# Editing a nanobody against a Hahella CBS domain

The target is a CBS domain protein from Hahella, and the sequence used may be one domain of it.

Target sequence: MNADIKISDFMDTHPAFVAADASIIEAVDILLKKGISGAPVVNEHKHVIGFISEKDCIKKLLLSSYHCDAPATVGEVMHKATVTVDPEASIVDLANYMDDHRPKVYPVVDDGKLVGVISRTHVLMALKQKQLQCSQHS

The site combines a loop with neighbouring helix and strand residues. The binder is a 118-residue nanobody (VHH), numbered sequentially rather than by an antibody scheme.

Starting design: EVQLVESGGGLVQPGGSLTLSCAASGFTISDYNMAWYRQAPGKKRELVAGIDRSGSTSYMDSVKGRFTISRDNAKNSVYLQMNSLRAEDTAVYYCAALEGWPATPTYWGQGTLVTVSS

In silico complex, binder last:
Amino acid sequence: MNADIKISDFMDTHPAFVAADASIIEAVDILLKKGISGAPVVNEHKHVIGFISEKDCIKKLLLSSYHCDAPATVGEVMHKATVTVDPEASIVDLANYMDDHRPKVYPVVDDGKLVGVISRTHVLMALKQKQLQCSQHS
Amino acid sequence: EVQLVESGGGLVQPGGSLTLSCAASGFTISDYNMAWYRQAPGKKRELVAGIDRSGSTSYMDSVKGRFTISRDNAKNSVYLQMNSLRAEDTAVYYCAALEGWPATPTYWGQGTLVTVSS
């Protein structure tokens, strides 16, 4: 509820995203061009409906290569039950929520609409800044 | 079918009290952090009170000392005791389930109206 550093203070405000009806080839193009490991999936109103990762794309493309099938859509491959985070939420709460079996990248949404992406790197930057502030007040 | 159903809203005079209840079905609240949000007309929805899985509570500043959130995992229910009600507490109150505090709610209730008026 009370936070010194908000997710919106450190999030990427211009995140890459993909549509559910896009092919996984189109998603791979975006991931490779941006150098990112995954992206939020959005509908026509920019509401987050899932998340697609490099791992998901690799798995599906490998299976398709055995059968020479048409490429799957993002909607067929994506994780639908992805956790999204609130831009006003605490970075410290996010740091405590993260662990080895949870995602390293989270879509940031306001009333379901994508407004950013926050990663482990963004959280690390925020925690470093908080530590430097404590050192200056000692 | 997953549901959160709020009840206990109504009209109350300033200084009065209400107890809101939230009954969950289709999932077990013991796996979630639970919260009450409210939304006044023309304003954004705001977090009022939260209670984690262990029972640790938190409150927005304007309700501290007046509101108490509690959970009863055996009844799959969450409560908000609202005392010393003020006109600015008038809003639709929503129960929500969260996987963690930074997360947006996984489940929302339909809301119950609380009106504080003479």

All structures and outcomes here are computed predictions, not measurements.

Binder CDR3 lies along target loop V83–D86 and reaches the target's helical D93, L94 and Y97, while binder framework residue L47 rests against target M1. Each round edits the reference, meaning the best design so far, which is initially the starting design.

## Round 1: G50L/Y59F

Benchmarked against the reference, G50L/Y59F ranks far lower for predicted binding. Both original CDR2 residues only graze target M1, and the variant cannot be placed reliably. Such light contacts do not explain the loss, although leucine may crowd a space that suits glycine.

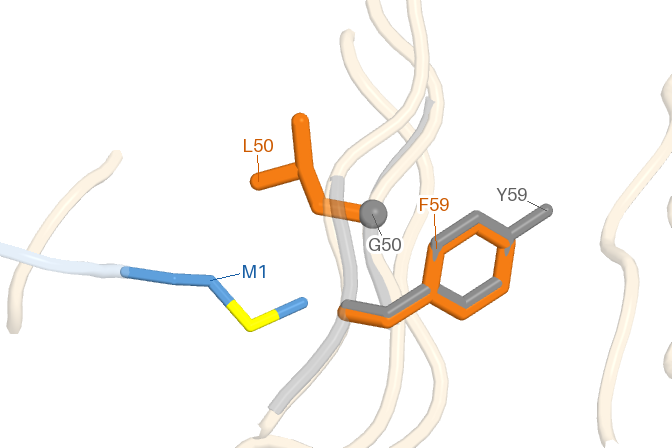
G50L/Y59F is laid onto the reference pose near target M1, with old side chains gray, new ones orange and target residues blue. These views use one predicted model apiece and draw its polar contacts as dashes; the description keeps to bonds found in a majority of the models.

## Round 2: P102F/T104S

P102F/T104S yields a much looser predicted binder. In the reference CDR3, P102 sits against target D93, L94 and Y97 and shares a backbone hydrogen bond with target D86. Binder T104 hydrogen-bonds to target T84 through backbone and side chain, and contacts target V85, D86 and V109. With both changed, no dependable binding arrangement emerges.

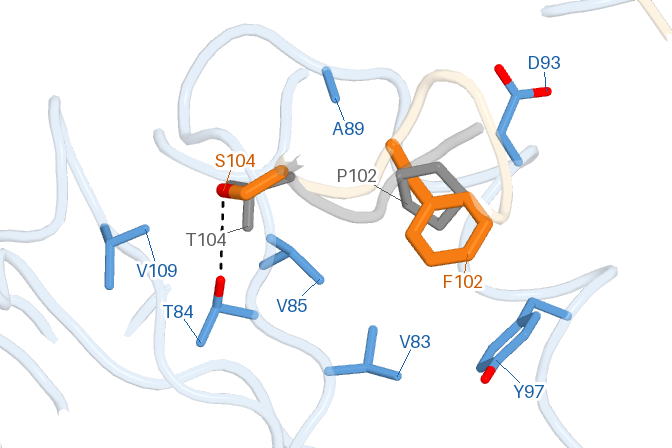
P102F/T104S is shown with target T84, V85, D93 and Y97.

## Round 3: Y59F/P102A

The Y59F/P102A edits sharply reduce predicted affinity, leaving the binder's position uncertain. Y59F removes a hydroxyl at the interface's fringe, whereas P102A removes the ring that meets the target helix and restrains CDR3. The latter seems the likelier cause, but neither is tested alone.

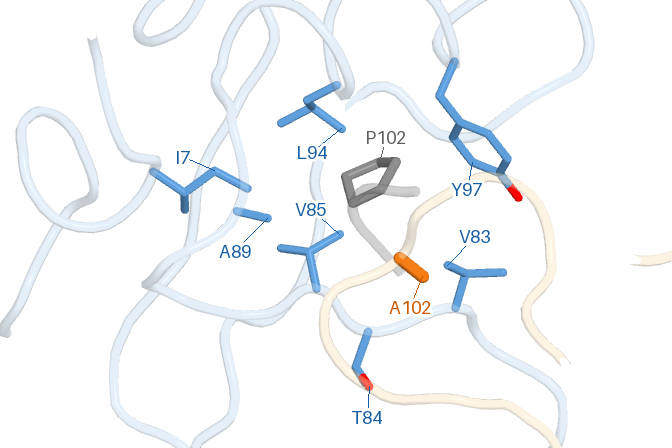
P102A is overlaid on the reference pose among target I7, V85, L94 and Y97.

## Round 4: W101P/T104M

The W101P/T104M variant is predicted to engage the target far less strongly than the reference. It has no trustworthy pose. Proline removes the binder indole lying against target D93, and methionine lacks the hydroxyl that binder T104 offers target T84. Either could unsettle CDR3.

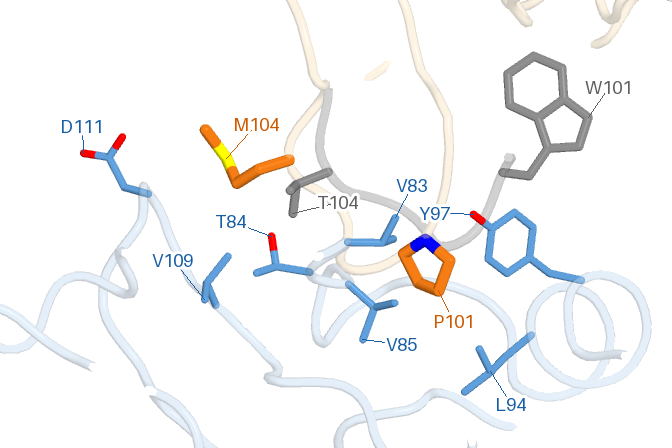
W101P/T104M is overlaid on the reference pose near target T84, Y97 and V109.

## Round 5: E99L/T104Y

Against the reference, E99L/T104Y ranks lower for predicted binding. In CDR3, E99 presses against target V83, whereas L99 only brushes target V83 and Y97. Binder Y104 keeps the backbone bond to target T84 and gains a hydrogen bond to target D111. That may not repay the loss of threonine's side-chain bonds and its packing against target V85 and D86.

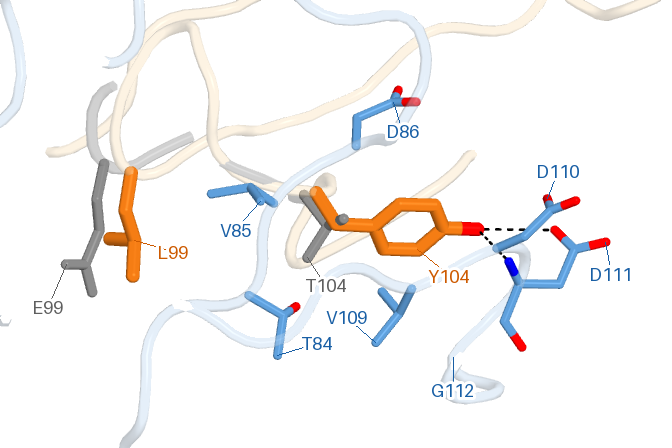
E99L/T104Y is shown with target T84, V109 and D111.

## Round 6: S58R/P102F

S58R/P102F yields a binder predicted to be roughly equivalent to the reference, which stays. In CDR2, position 58 trades a glancing contact with target M1 for one with target D93. Binder F102 preserves proline's contacts and adds target V83 and V85, while binder E99 gains a hydrogen bond to target Y97. Binder W101 and T104 lose their packing against target D93 and V85, respectively, so gains and losses may cancel.

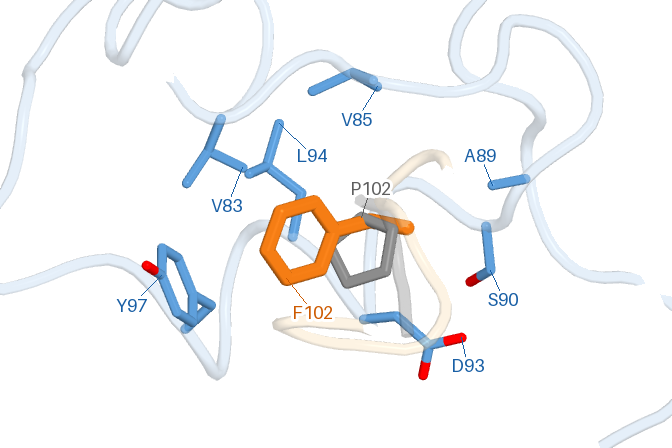
P102F is shown among target V83, V85, D93, L94 and Y97.

## Round 7: E99V/P102R

The E99V/P102R edits greatly reduce predicted affinity. The modelled complex is too uncertain to assign new contacts. Arginine puts a long, charged side chain where binder P102 meets target L94 and Y97, plausibly a poor match. The effect of valine beside target V83 cannot be separated out.

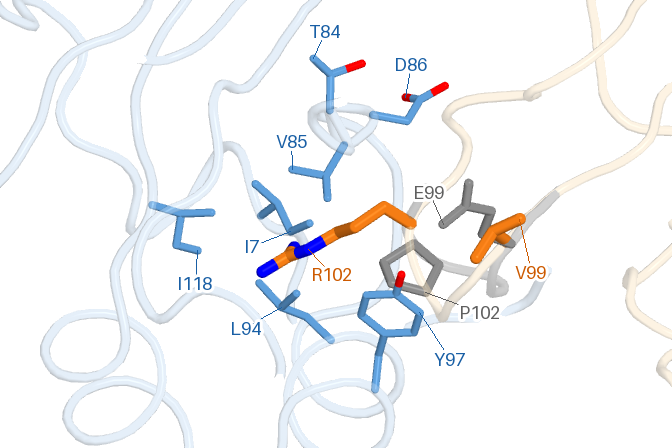
E99V/P102R is overlaid on the reference pose near target V85, D86, L94 and Y97.

## Round 8: P102F/T104P

The P102F/T104P variant is expected to engage the target much less strongly than the reference. No convincing placement is found. Proline at binder position 104 has neither a backbone NH nor a hydroxyl, so it probably disrupts the pairing with target T84.

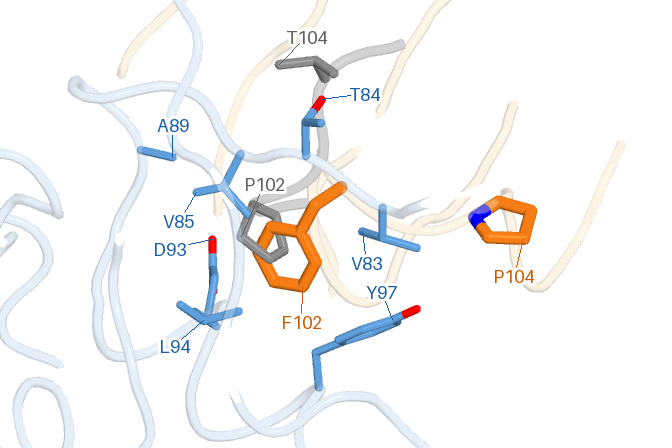
P102F/T104P is shown with target T84, V85, L94 and Y97.

## Round 9: S58V/P102V

Compared with the reference, S58V/P102V ranks lower for predicted binding, and its pose is unresolved. Binder S58 has little contact to lose. Valine keeps binder position 102 nonpolar, so shape may also matter against the target helix, though either edit could be responsible.

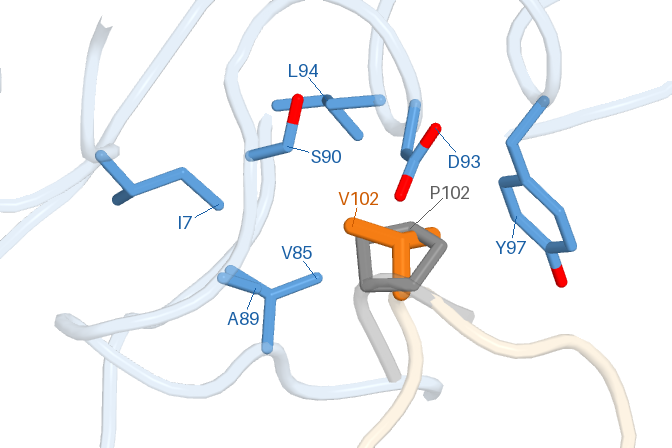
P102V is shown among target V85, D93, L94 and Y97.

## Round 10: P102F/A103E

P102F/A103E yields a looser predicted binder with no reliable placement. In CDR3, A103 lightly touches target V83, T84 and V85. Glutamate brings charge to this valine-rich stretch, a possible cost, since binder F102 is tolerated alongside S58R.

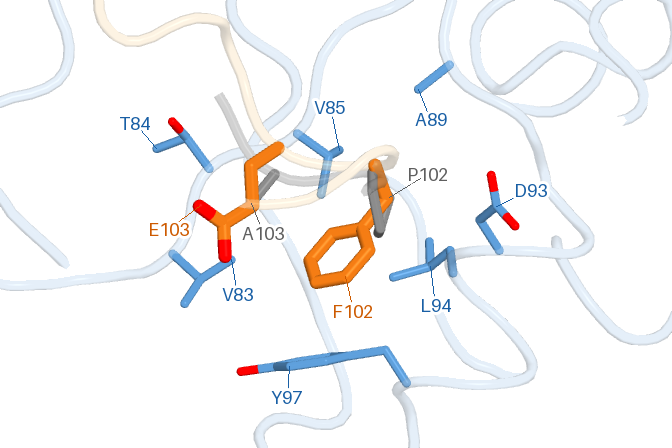
P102F/A103E is shown with target V83, T84, V85 and Y97.

## Round 11: P102N/A103L

The P102N/A103L edits reduce predicted affinity steeply, and the new contacts cannot be established. Asparagine puts a polar amide where binder P102 meets target L94 and Y97, which may be unfavorable. Leucine adds bulk beside the target loop, with unknown effect.

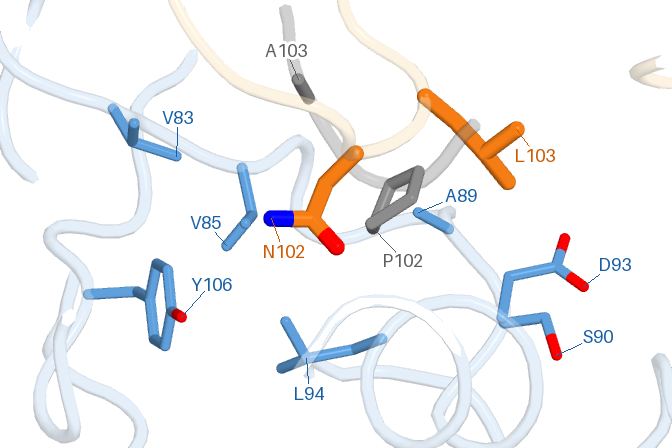
P102N/A103L is shown with target V83, V85, D93 and L94.

## Round 12: S58R/A103I

The S58R/A103I variant is predicted to engage the target more strongly than the reference, and replaces it. Where binder S58 skimmed target M1, R58 forms a salt bridge with target D93. Binder I103 packs against target V83 and Y97, going beyond alanine's light contacts, although binder T104 loses its packing with target V109. Both charge pairing and nonpolar burial may contribute.

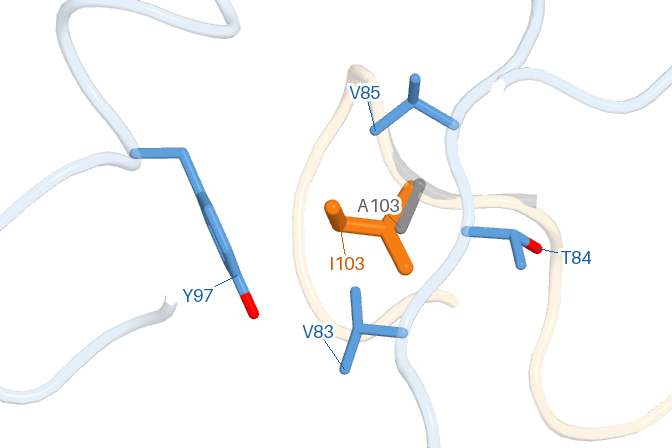
A103I is shown with target V83, T84, V85 and Y97.

## Round 13: W101P/I103A

Benchmarked against the new reference, W101P/I103A ranks far lower for predicted binding. The edits remove the tryptophan against target D93 and the isoleucine against target V83 and Y97, and no credible pose remains. Proline may also distort CDR3, consistent with round 4.

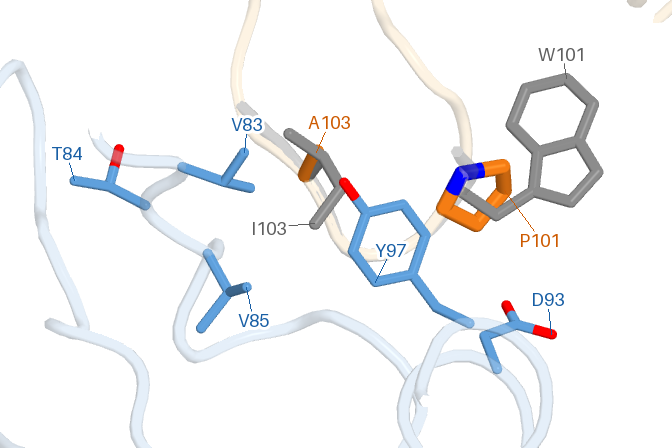
W101P/I103A is shown with target V83, D93 and Y97.

## Round 14: E99V/I103A

E99V/I103A, applied to the reference, yields a tighter predicted binder and is carried forward with S58R. Binder V99 packs against target V83 and Y97, which E99 only grazed in the reference. Binder position 103 returns to light contact, and a salt bridge between binder framework K44 and target D110 disappears. Valine appears to take over the nonpolar patch that isoleucine covered.

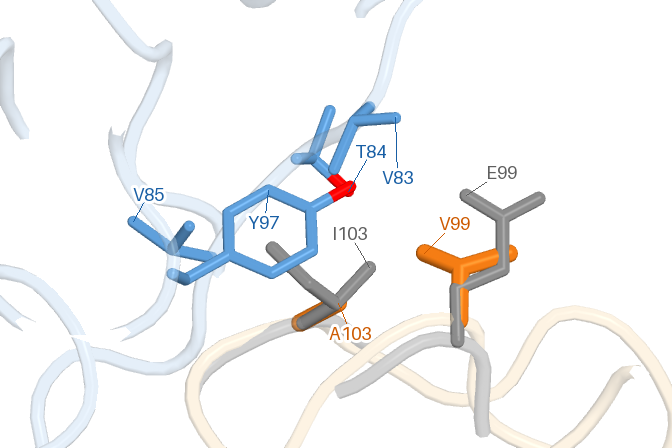
E99V/I103A is shown with target V83, T84, V85 and Y97.

## Round 15: G100H/T104S

The G100H/T104S edits greatly reduce predicted affinity. In CDR3, H100 lies against target Y97, which glycine scarcely reached, but binder V99 loses its packing with target V83. Binder S104 still hydrogen-bonds to target T84 and also bonds to the target V85 backbone, yet no longer packs against target V85 and D86. Threonine's missing methyl, a shift caused by histidine, or both may be responsible.

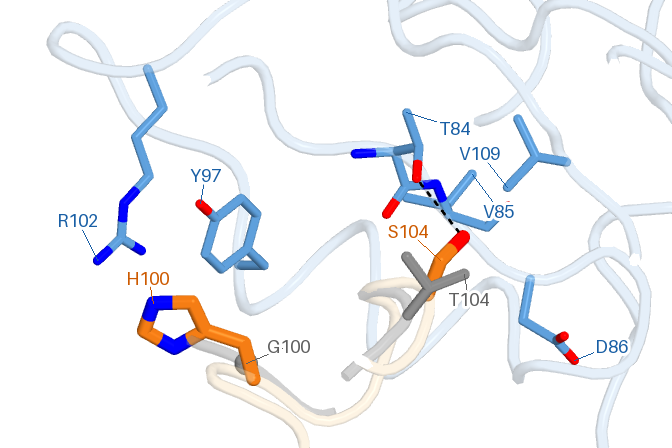
G100H/T104S is shown with target T84, V85, D86 and Y97.

## The final design

The best design comes from round 14 and differs from the start by S58R/E99V. Its predicted binding is far better than the starting design's, and its interface is modelled with moderate confidence.

Final sequence: EVQLVESGGGLVQPGGSLTLSCAASGFTISDYNMAWYRQAPGKKRELVAGIDRSGSTRYMDSVKGRFTISRDNAKNSVYLQMNSLRAEDTAVYYCAALVGWPATPTYWGQGTLVTVSS

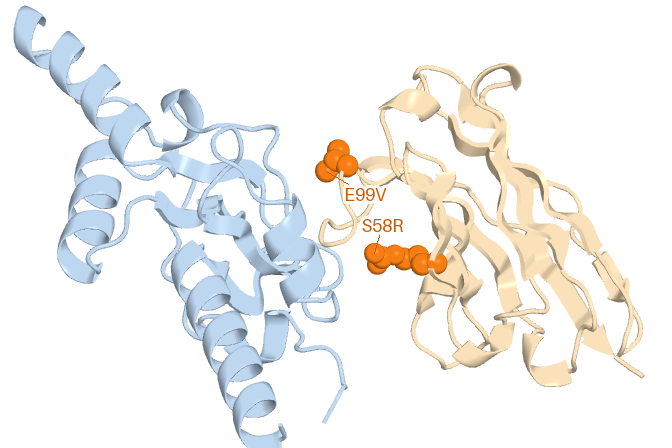
The final complex shows the target in pale blue and the binder in pale orange, with the S58R/E99V side chains as orange spheres.

## What this target wants

The predictions favor a CDR3 that pairs its backbone with target T84 and D86 while covering the adjacent helix. Binder position 104 appears best served by threonine, which combines hydrogen bonding with compact packing. Proline suits binder position 102, with phenylalanine tolerated in one pairing, and binder W101 supplies a broad ring against target D93.

They also favor arginine at binder position 58 when it can reach target D93, and a branched nonpolar side chain against target V83 and Y97. Binder V99 supplies this in the best design, and I103 in its predecessor.

Variants that replace binder T104, put proline at 101, put small or polar residues at 102, or add charge at 103 all fare worse in the predictions, as do those enlarging binder G50 or G100. Because every round pairs its edits, these preferences for individual positions remain inferences.